Q: What is the target, and where does the binder sit?

A: It is HD_0986, a putative double-stranded DNA mimic protein from Gammaproteobacteria. The binder, an antibody Fv, sits against a largely helical surface and its neighbouring loops. All structures and binding effects here are computed, not measured.

Q: The target sequence is MHKLTPDEAIDIAYDIFLEMAGEHLEPADILLFNLQFEERGAVEMVETSDRWEEEIGTLIDPTAFAEVWVGLVNDKDEMDDVFARFLISHQAENREYHVIWKE

The starting binder is VH: QVQLQQSGADLVRPGASVKLSCTASGFSISIFFMHWVKQRPEQGLEWIGRIYSSLGLIKYAPKFQDKATLTADTSSNTAYLQLSSLTSEDTAVYYCGRFSRKSSWGQGTTLTVSS VL: DIVMTQSQKLMSTSVGDRVSITCKASQIVSNLVAWYQQKPGQSPKPLIYLASTRHTGVPDRFTGSGSGTDFTLTINNVQSDDLADYFCLQQYGRPLTFGAGTKLELK

Modelled complex:
Amino acid sequence: MHKLTPDEAIDIAYDIFLEMAGEHLEPADILLFNLQFEERGAVEMVETSDRWEEEIGTLIDPTAFAEVWVGLVNDKDEMDDVFARFLISHQAENREYHVIWKE
Amino acid sequence: QVQLQQSGADLVRPGASVKLSCTASGFSISIFFMHWVKQRPEQGLEWIGRIYSSLGLIKYAPKFQDKATLTADTSSNTAYLQLSSLTSEDTAVYYCGRFSRKSSWGQGTTLTVSS
Amino acid sequence: DIVMTQSQKLMSTSVGDRVSITCKASQIVSNLVAWYQQKPGQSPKPLIYLASTRHTGVPDRFTGSGSGTDFTLTINNVQSDDLADYFCLQQYGRPLTFGAGTKLELK
Repeated sequence: MHKLTPDEAIDIAYDIFLEMAGEHLEPADILLFNLQFEERGAVEMVETSDRWEEEIGTLIDPTAFAEVWVGLVNDKDEMDDVFARFLISHQAENREYHVIWKE
Repeated sequence: QVQLQQSGADLVRPGASVKLSCTASGFSISIFFMHWVKQRPEQGLEWIGRIYSSLGLIKYAPKFQDKATLTADTSSNTAYLQLSSLTSEDTAVYYCGRFSRKSSWGQGTTLTVSS
Repeated sequence: DIVMTQSQKLMSTSVGDRVSITCKASQIVSNLVAWYQQKPGQSPKPLIYLASTRHTGVPDRFTGSGSGTDFTLTINNVQSDDLADYFCLQQYGRPLTFGAGTKLELK
């Protein structure tokens, strides 16, 4: 079916973040100016798969999800202060999402 | 193009109930939080609540918990606000909205509660 | 409930001026503040989200600043089309709460 574009995935993650961040993050920690969305191929999602397996309790299919990070960038434009990581299902009919919040 | 089309103005009597509708185009209501807001000239904008219809996540402002019921029909891409036991305090303009990076508000529905 | 206070209800200005509209939260709300413009008979129009990020299509003469509790919407080079009510909204706490608004008018 139609996969989420990067912009669509960021919009969904942003909407969830605005609703739920206050329940999971201290106000001073969530000074976010940019959502960073990168296409996560199988290799990239394998690199994060242990955290997702722990969170979800099952293996994920990387072709079925978009992954979106929310955080601050360092001087090298790398996101090194991550407040939340989202997996968002490409399947719109039953939109599944998962989130790992900063501890 | 993201649009929210609301039902037309309504005139109802005290004690009745009313169900206001908000139909989205350009996006699916099942994947965004849909919000409802009440506006009166003297009291300004008041958040009623929001619904995430695909997961059934509904939250109300405490003031509206016994007044409002939020529902949605994903097959028609329509969100609903039901108001019960209407009084003159419920006379207002009611907006639906998506409050994200691509915020959009409906055009508003004027509700008049009159004896 | 978090109270959003806009201390000035009415501001008079002239075309070309710089106007600053303030909003103060009763507790820290991070940068989760939005600004809206509303003209008579119309629904609110989004201007700013995350305190300082302009919504698509908003002229760069509108700028937002602040974090924590103190927020400002600045309108540079005010135009006659900017006559409206301006509201802040905090999105950190629930219920969501709006400021009472600041009406901008020309002298």

How are residues named?

A: Numbering is sequential along each chain. Binder residues are labelled heavy or light, and all others belong to the target. Each step is compared with the parent, the best design so far.

Q: Light S30 touches I30 and hydrogen-bonds to its backbone, while light L32 grazes L18 and I30. Do light S30→M and light L32→F make a better, worse or equivalent binder?

A: A better one, as predicted, and it becomes the parent. The methionine lies against L25, P27 and I30, and the phenylalanine against F17, L18 and A21. Covering this hydrophobic patch probably outweighs the lost hydrogen bond, though the two effects cannot be separated.

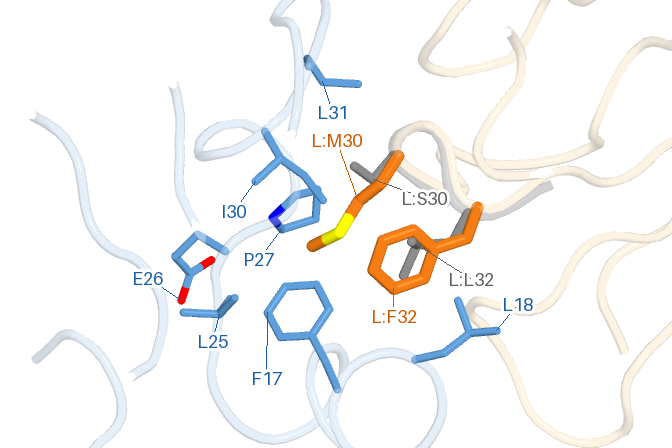
Light S30→M and light L32→F near F17, L18, L25, P27 and I30, with old side chains gray, new ones orange and target residues blue. The close-ups each come from a single predicted structure, whose polar contacts are dashed; only those that persist from model to model count as bonds in the text.

Q: Heavy I31 touches I12 and R95, and heavy K102 forms salt bridges with D7 and D11. Would heavy I31→V with heavy K102→R improve the binder?

A: Probably not; predicted binding looks unchanged, so the parent stays. Both conservative substitutions keep the same partners.

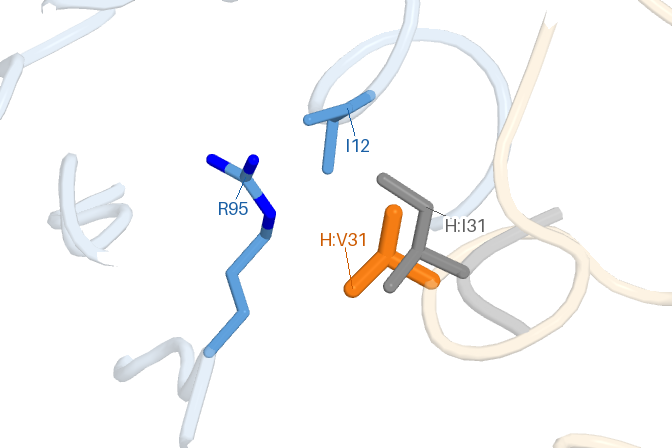
Heavy I31→V with I12 and R95.

Q: Light Y92 rests against G22. How does light Y92→L affect complex formation?

A: It is predicted to be disfavoured. Leucine still reaches G22, but heavy K59 loses its salt bridge with E23, and light L50 its contact with L35. A flat ring may sit better over the backbone that glycine leaves exposed.

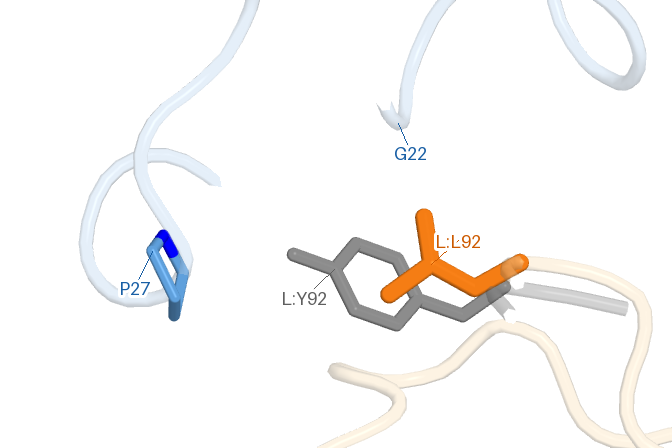
Light Y92→L with G22 and P27.

Q: With only heavy I31→V, beside I12 and R95, would the complex be more or less stable?

A: About equally stable in the prediction, so isoleucine stays. Valine keeps both contacts, suggesting the extra carbon adds little.

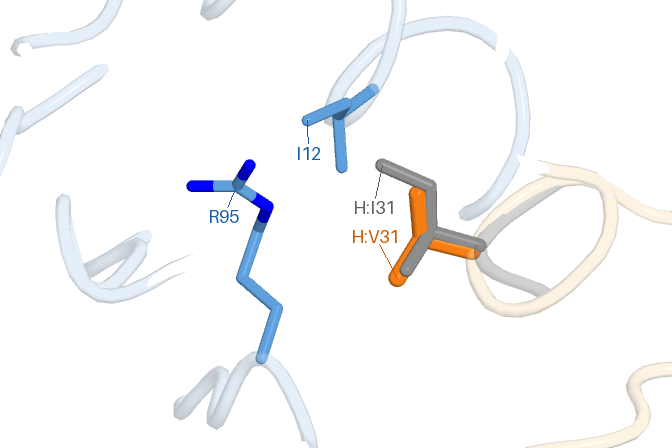
Heavy I31→V beside I12 and R95.

Q: Heavy F32 touches D11, I12 and D15, heavy K102 pairs with D7 and D11, and light N31 skims L35. Do heavy F32→Y, heavy K102→R and light N31→S gain or lose affinity?

A: They gain predicted affinity, and all three carry forward. The tyrosine hydrogen-bonds to D11, the arginine keeps the D11 salt bridge, and the serine brushes I30, L32 and F33. Heavy S54 also gains a backbone hydrogen bond with R95. A hydroxyl plausibly suits this acidic spot, but no substitution can take sole credit.

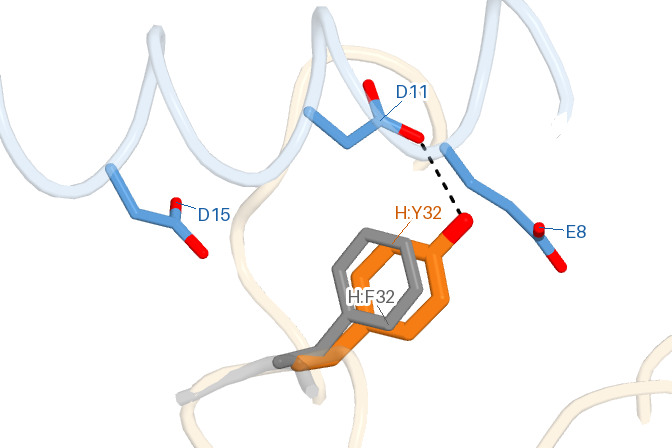
Heavy F32→Y near E8, D11 and D15, with the old binder laid onto the new pose.

Q: Heavy R102 pairs with D11, and light L50 contacts Y14 and L35. Is the binder better, worse or equivalent with heavy R102→N and light L50→A?

A: Far worse, by prediction. The asparagine finds no lasting partner, and the alanine only grazes Y14. Losing both a charge pair and hydrophobic contact is the likely cost.

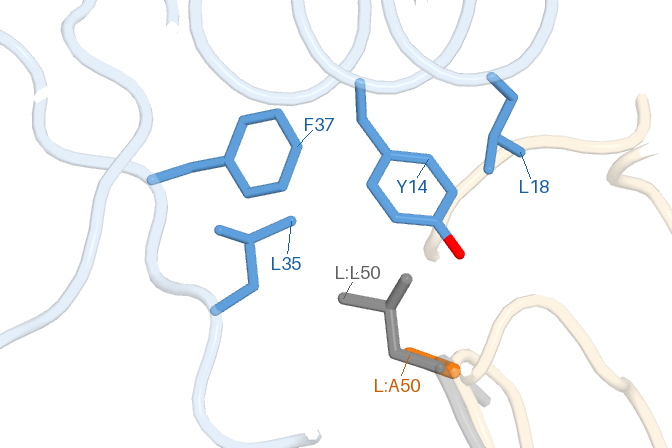
Light L50→A with Y14, L18, L35 and F37.

Q: Besides heavy R102 at D11, light I28 skims P27 and light F32 covers F17, L18 and A21. Would heavy R102→Y, light I28→V and light F32→M help?

A: Probably not; predicted binding looks far worse. No reliable arrangement of the complex emerges, so there are no contacts to interpret. Removing the charge and the light-chain ring may both matter.

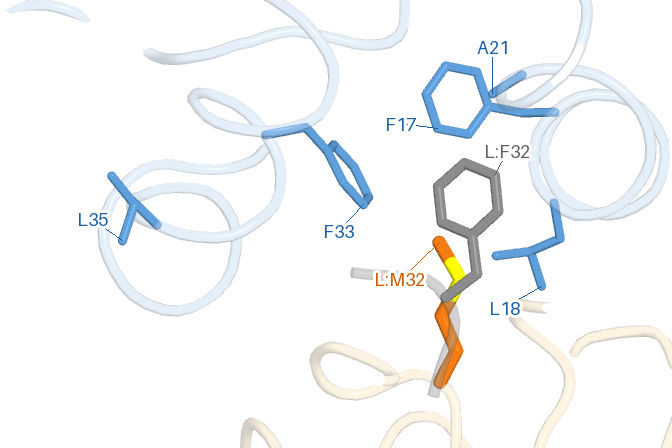
Light F32→M with F17, L18, A21, F33 and L35.

Q: Light Y92 still meets G22. What does light Y92→L do to complex formation in the current parent?

A: It is again predicted to be disfavoured. Leucine now only brushes L18, A21 and G22, consistent with a poorer fit than the ring.

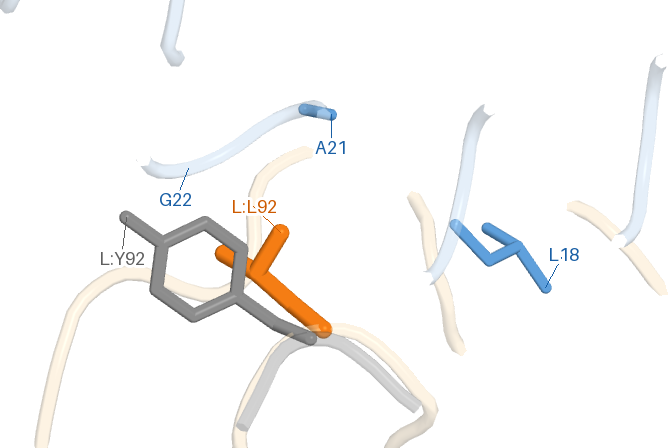
Light Y92→L with L18, A21 and G22.

Q: Heavy S100 lies just within reach of D11, Y14 and D15, and light F32 covers F17, L18 and A21. Would heavy S100→L with light F32→L make the complex more or less stable?

A: Much less stable, as modelled. The binder shifts: heavy L100 meets L18 and E19, light L32 has no steady partner, and heavy Y32 loses its bond to D11. Crowding at one position and lost coverage at the other could both contribute.

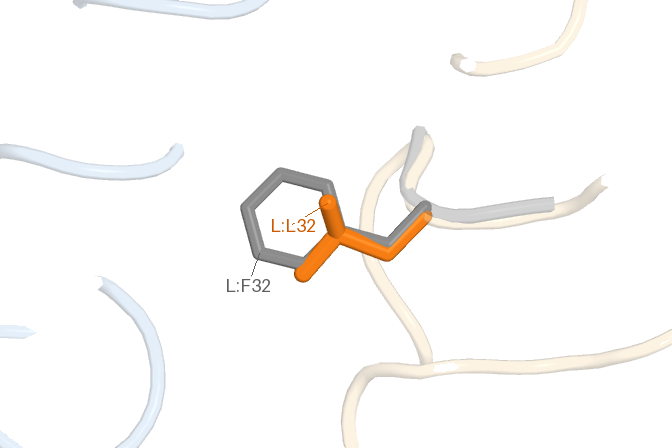
Light F32→L, with the old binder laid onto the new pose and no target residue close enough to draw.

Q: Heavy S54 bonds backbone to backbone with R95, light L50 touches Y14 and L35, and light Y92 meets G22. Is affinity gained or lost with heavy S54→T, light L50→Y and light Y92→L?

A: Neither, in the prediction, so the parent stays. The threonine touches A92 and R95, the tyrosine hydrogen-bonds to the backbone of F33 and L35, and the leucine makes only glancing contact. Heavy S100 also gains hydrogen bonds to D11 and D15. These additions may offset the cost of light Y92→L.

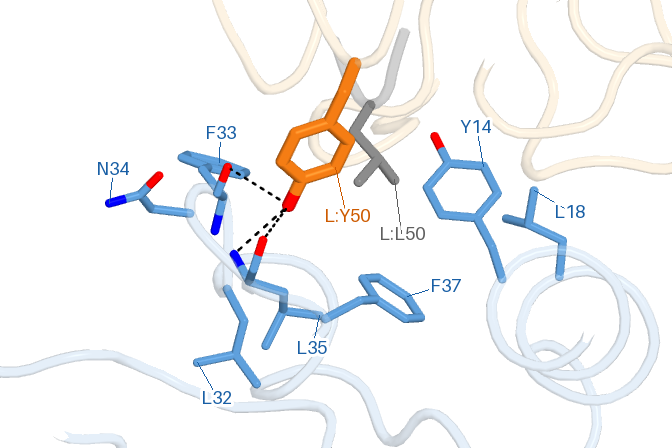
Light L50→Y near Y14, F33, N34 and L35.

Q: Light F32 sits against F17, L18 and A21. Does light F32→E give a better, worse or equivalent binder?

A: A far worse predicted binder, with no dependable placement on the target. A carboxylate is presumably costly to bury against hydrophobic residues, especially on an acidic protein.

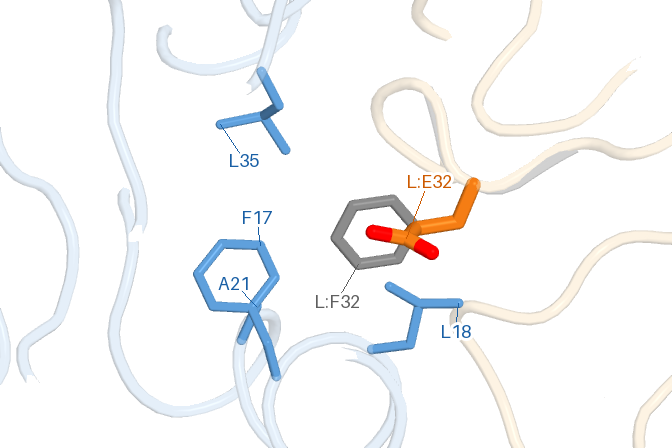
Light F32→E near F17, L18, A21 and L35, with the variant laid onto the parent's pose.

Q: Light L50 touches Y14 and L35, and light R94 forms a salt bridge with E19. Would light L50→E with light R94→I be an improvement?

A: Probably not; the prediction is far worse. The glutamate hydrogen-bonds to Y14, but the isoleucine holds no contact and the binder shifts. Both substitutions make the binder more negative, which probably suits this target poorly.

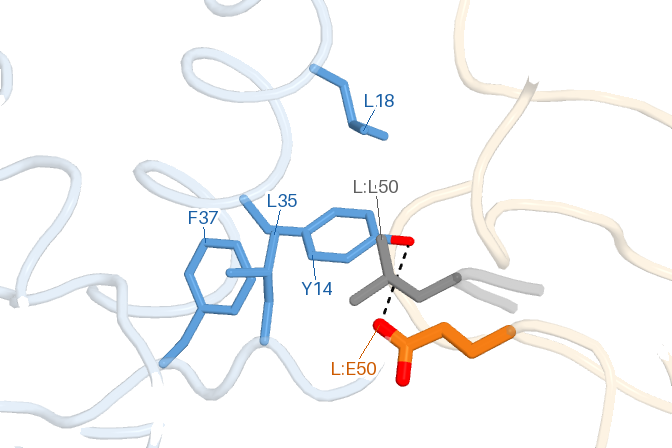
Light L50→E with Y14, L18, L35 and F37.

Q: Heavy I31 touches L4, E8 and I12, heavy Y52 grazes I12 and R95, and light F32 covers F17, L18 and A21. How do heavy I31→P, heavy Y52→F and light F32→L affect complex formation?

A: It is predicted to be strongly disfavoured. The proline meets I12 and Y97, the phenylalanine skims I16, and the leucine keeps only L18. Heavy Y32 and heavy S54 lose their hydrogen bonds to D11 and R95. Proline may distort its loop while leucine underfills the patch.

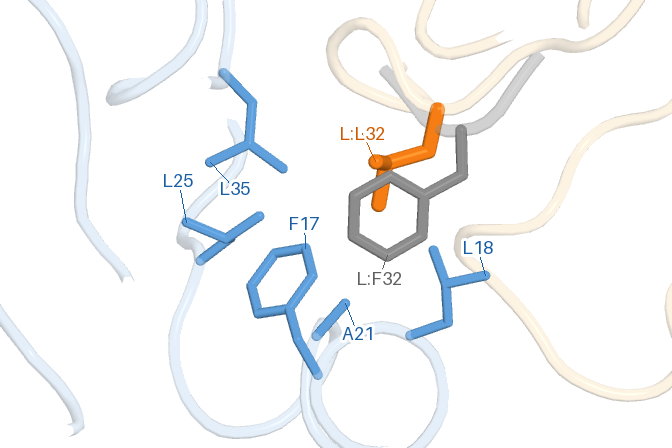
Light F32→L with F17, L18, A21, L25 and L35.

Q: Heavy S100 lightly touches D11, Y14 and D15. Would heavy S100→R leave the complex more or less stable?

A: Much less stable, by prediction, and no convincing binding arrangement is found. Despite the nearby acids, there is probably too little room for arginine, which also fits the shift seen with leucine here.

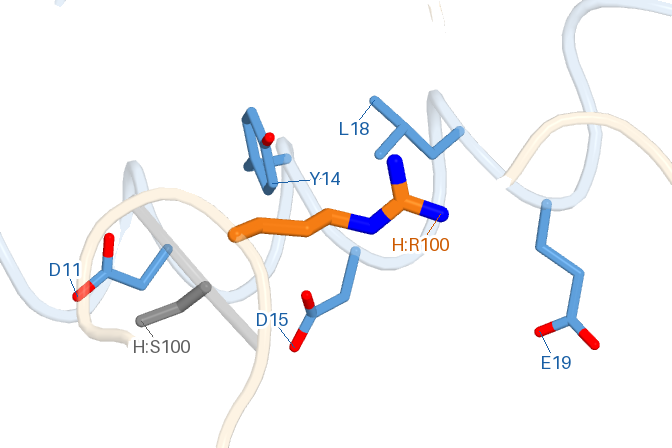
Heavy S100→R near D11, Y14, D15, L18 and E19, with the variant laid onto the parent's pose.

Q: Light L50 contacts Y14 and L35, light Y92 meets G22, and light R94 pairs with E19. Do light L50→N, light Y92→W and light R94→Y gain or lose affinity?

A: They lose a great deal of predicted affinity, and the binder's position becomes uncertain. Removing the charge opposite E19 is one possible cause, but the three cannot be disentangled.

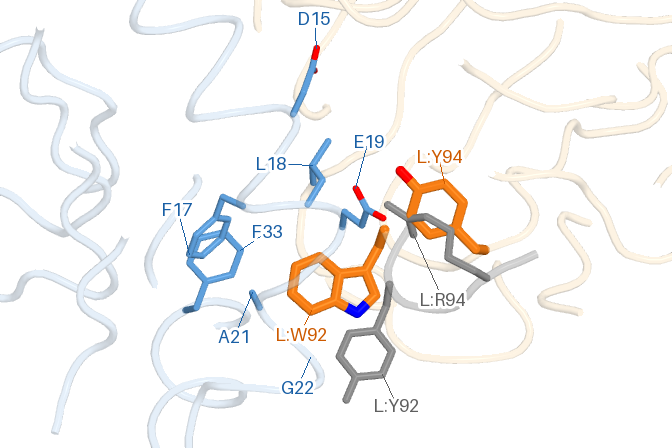
Light Y92→W and light R94→Y near L18, E19, A21 and G22.

Q: Heavy L55 lies against R95 and Y97. Is heavy L55→N better, worse or equivalent?

A: It is predicted to be better, and becomes the parent. Asparagine only brushes N94 and Y97, so its own contacts explain little. Heavy S54 switches its backbone-to-backbone bond from R95 to N94, heavy F33 gains I16, and heavy K59 meets E19. The loop may settle more comfortably.

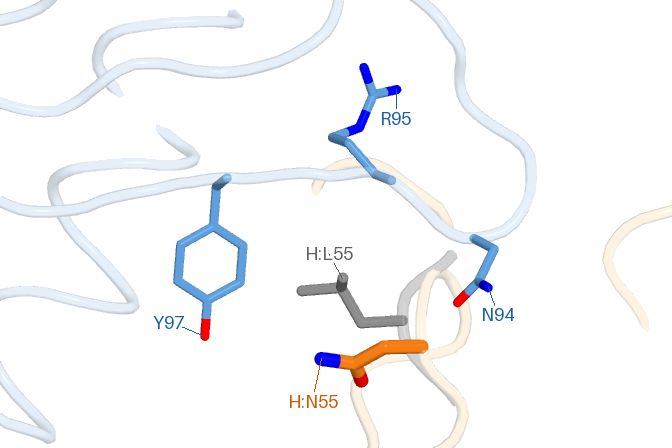
Heavy L55→N with N94, R95 and Y97.

Q: Heavy I31 touches E8 and I12, heavy S54 hydrogen-bonds to the backbone of A92, N94 and R95, and light Y92 meets G22. Would heavy I31→S, heavy S54→K and light Y92→D improve things?

A: Probably not; predicted binding looks worse. The serine touches I12 and bonds to R95, the lysine lies along N94 and R95, and the aspartate merely skims P27. Losing the ring over G22 and the bonds from heavy S54 may both contribute, and heavy Y32 also loses its bond to D11.

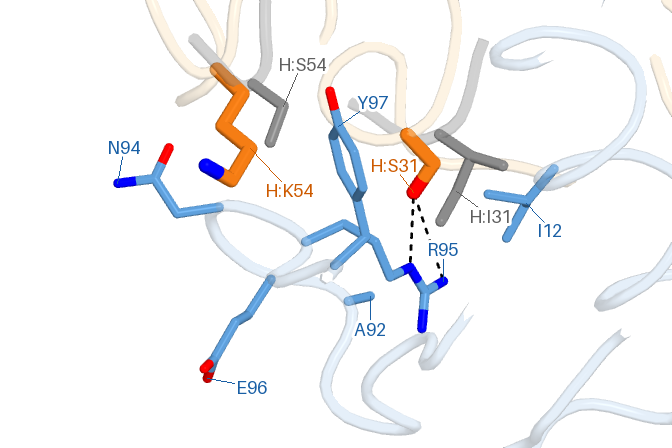
Heavy I31→S and heavy S54→K near I12, A92, N94 and R95, with the old binder laid onto the new pose.

Q: Heavy Y32 bonds to D11. Heavy R101 pairs with D7 and D11 and touches I10 and Y14, while light F32 covers F17, L18 and A21. How do heavy Y32→I, heavy R101→S and light F32→L affect complex formation?

A: It is predicted to be strongly disfavoured. The isoleucine grazes D15, the serine hydrogen-bonds to D11, and the leucine keeps F17 and L18. New bonds around D11, including a salt bridge from heavy R98, apparently cannot replace the long arginine and both rings.

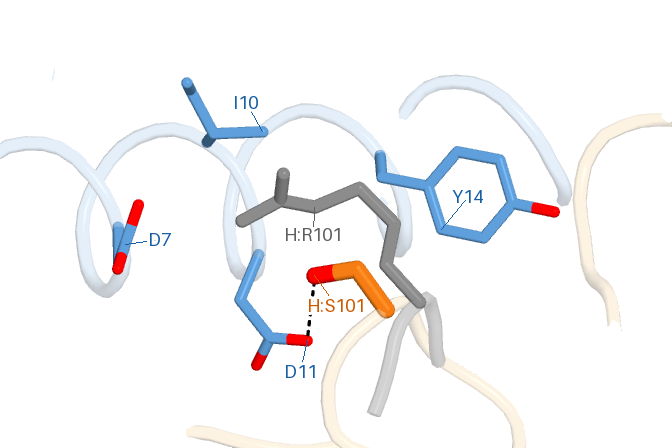
Heavy R101→S with D7, I10, D11 and Y14.

Q: Which design is best overall?

A: The one carrying heavy F32→Y, heavy L55→N, heavy K102→R, light S30→M, light N31→S and light L32→F. It is predicted to bind far better than the start, with a confidently modelled interface. Its sequence is VH: QVQLQQSGADLVRPGASVKLSCTASGFSISIYFMHWVKQRPEQGLEWIGRIYSSNGLIKYAPKFQDKATLTADTSSNTAYLQLSSLTSEDTAVYYCGRFSRRSSWGQGTTLTVSS VL: DIVMTQSQKLMSTSVGDRVSITCKASQIVMSFVAWYQQKPGQSPKPLIYLASTRHTGVPDRFTGSGSGTDFTLTINNVQSDDLADYFCLQQYGRPLTFGAGTKLELK

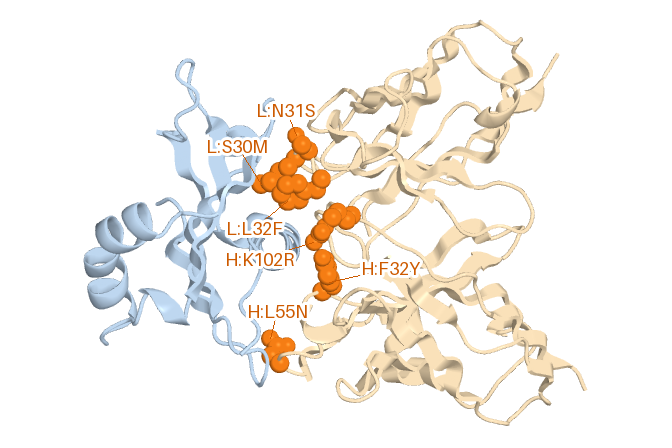
The final complex, with the target pale blue, the binder pale orange and side chains that differ from the start as orange spheres.

Q: What does this target want from a binder?

A: The predictions favour positive charges at the acidic sites: heavy R101 at D7 and D11, heavy R102 at D11, and heavy R50 and light R94 at E19. Heavy Y32 adds a hydrogen bond to D11, and heavy F33 lies across D15, I16 and E19.

They also favour broad hydrophobic coverage, with light F32 over F17, L18 and A21, light M30 by L25 and P27, light Y92 over G22, and a sizeable uncharged side chain at light 50. Small polar residues, heavy S54 and heavy N55, suit the loop around N94, while heavy 31 accepts isoleucine or valine.

They argue against bulk at heavy 100, an acid at light 32 and leucine at light 92. Removing the interface arginines or shrinking light F32 also looks costly, although that evidence comes from combined substitutions.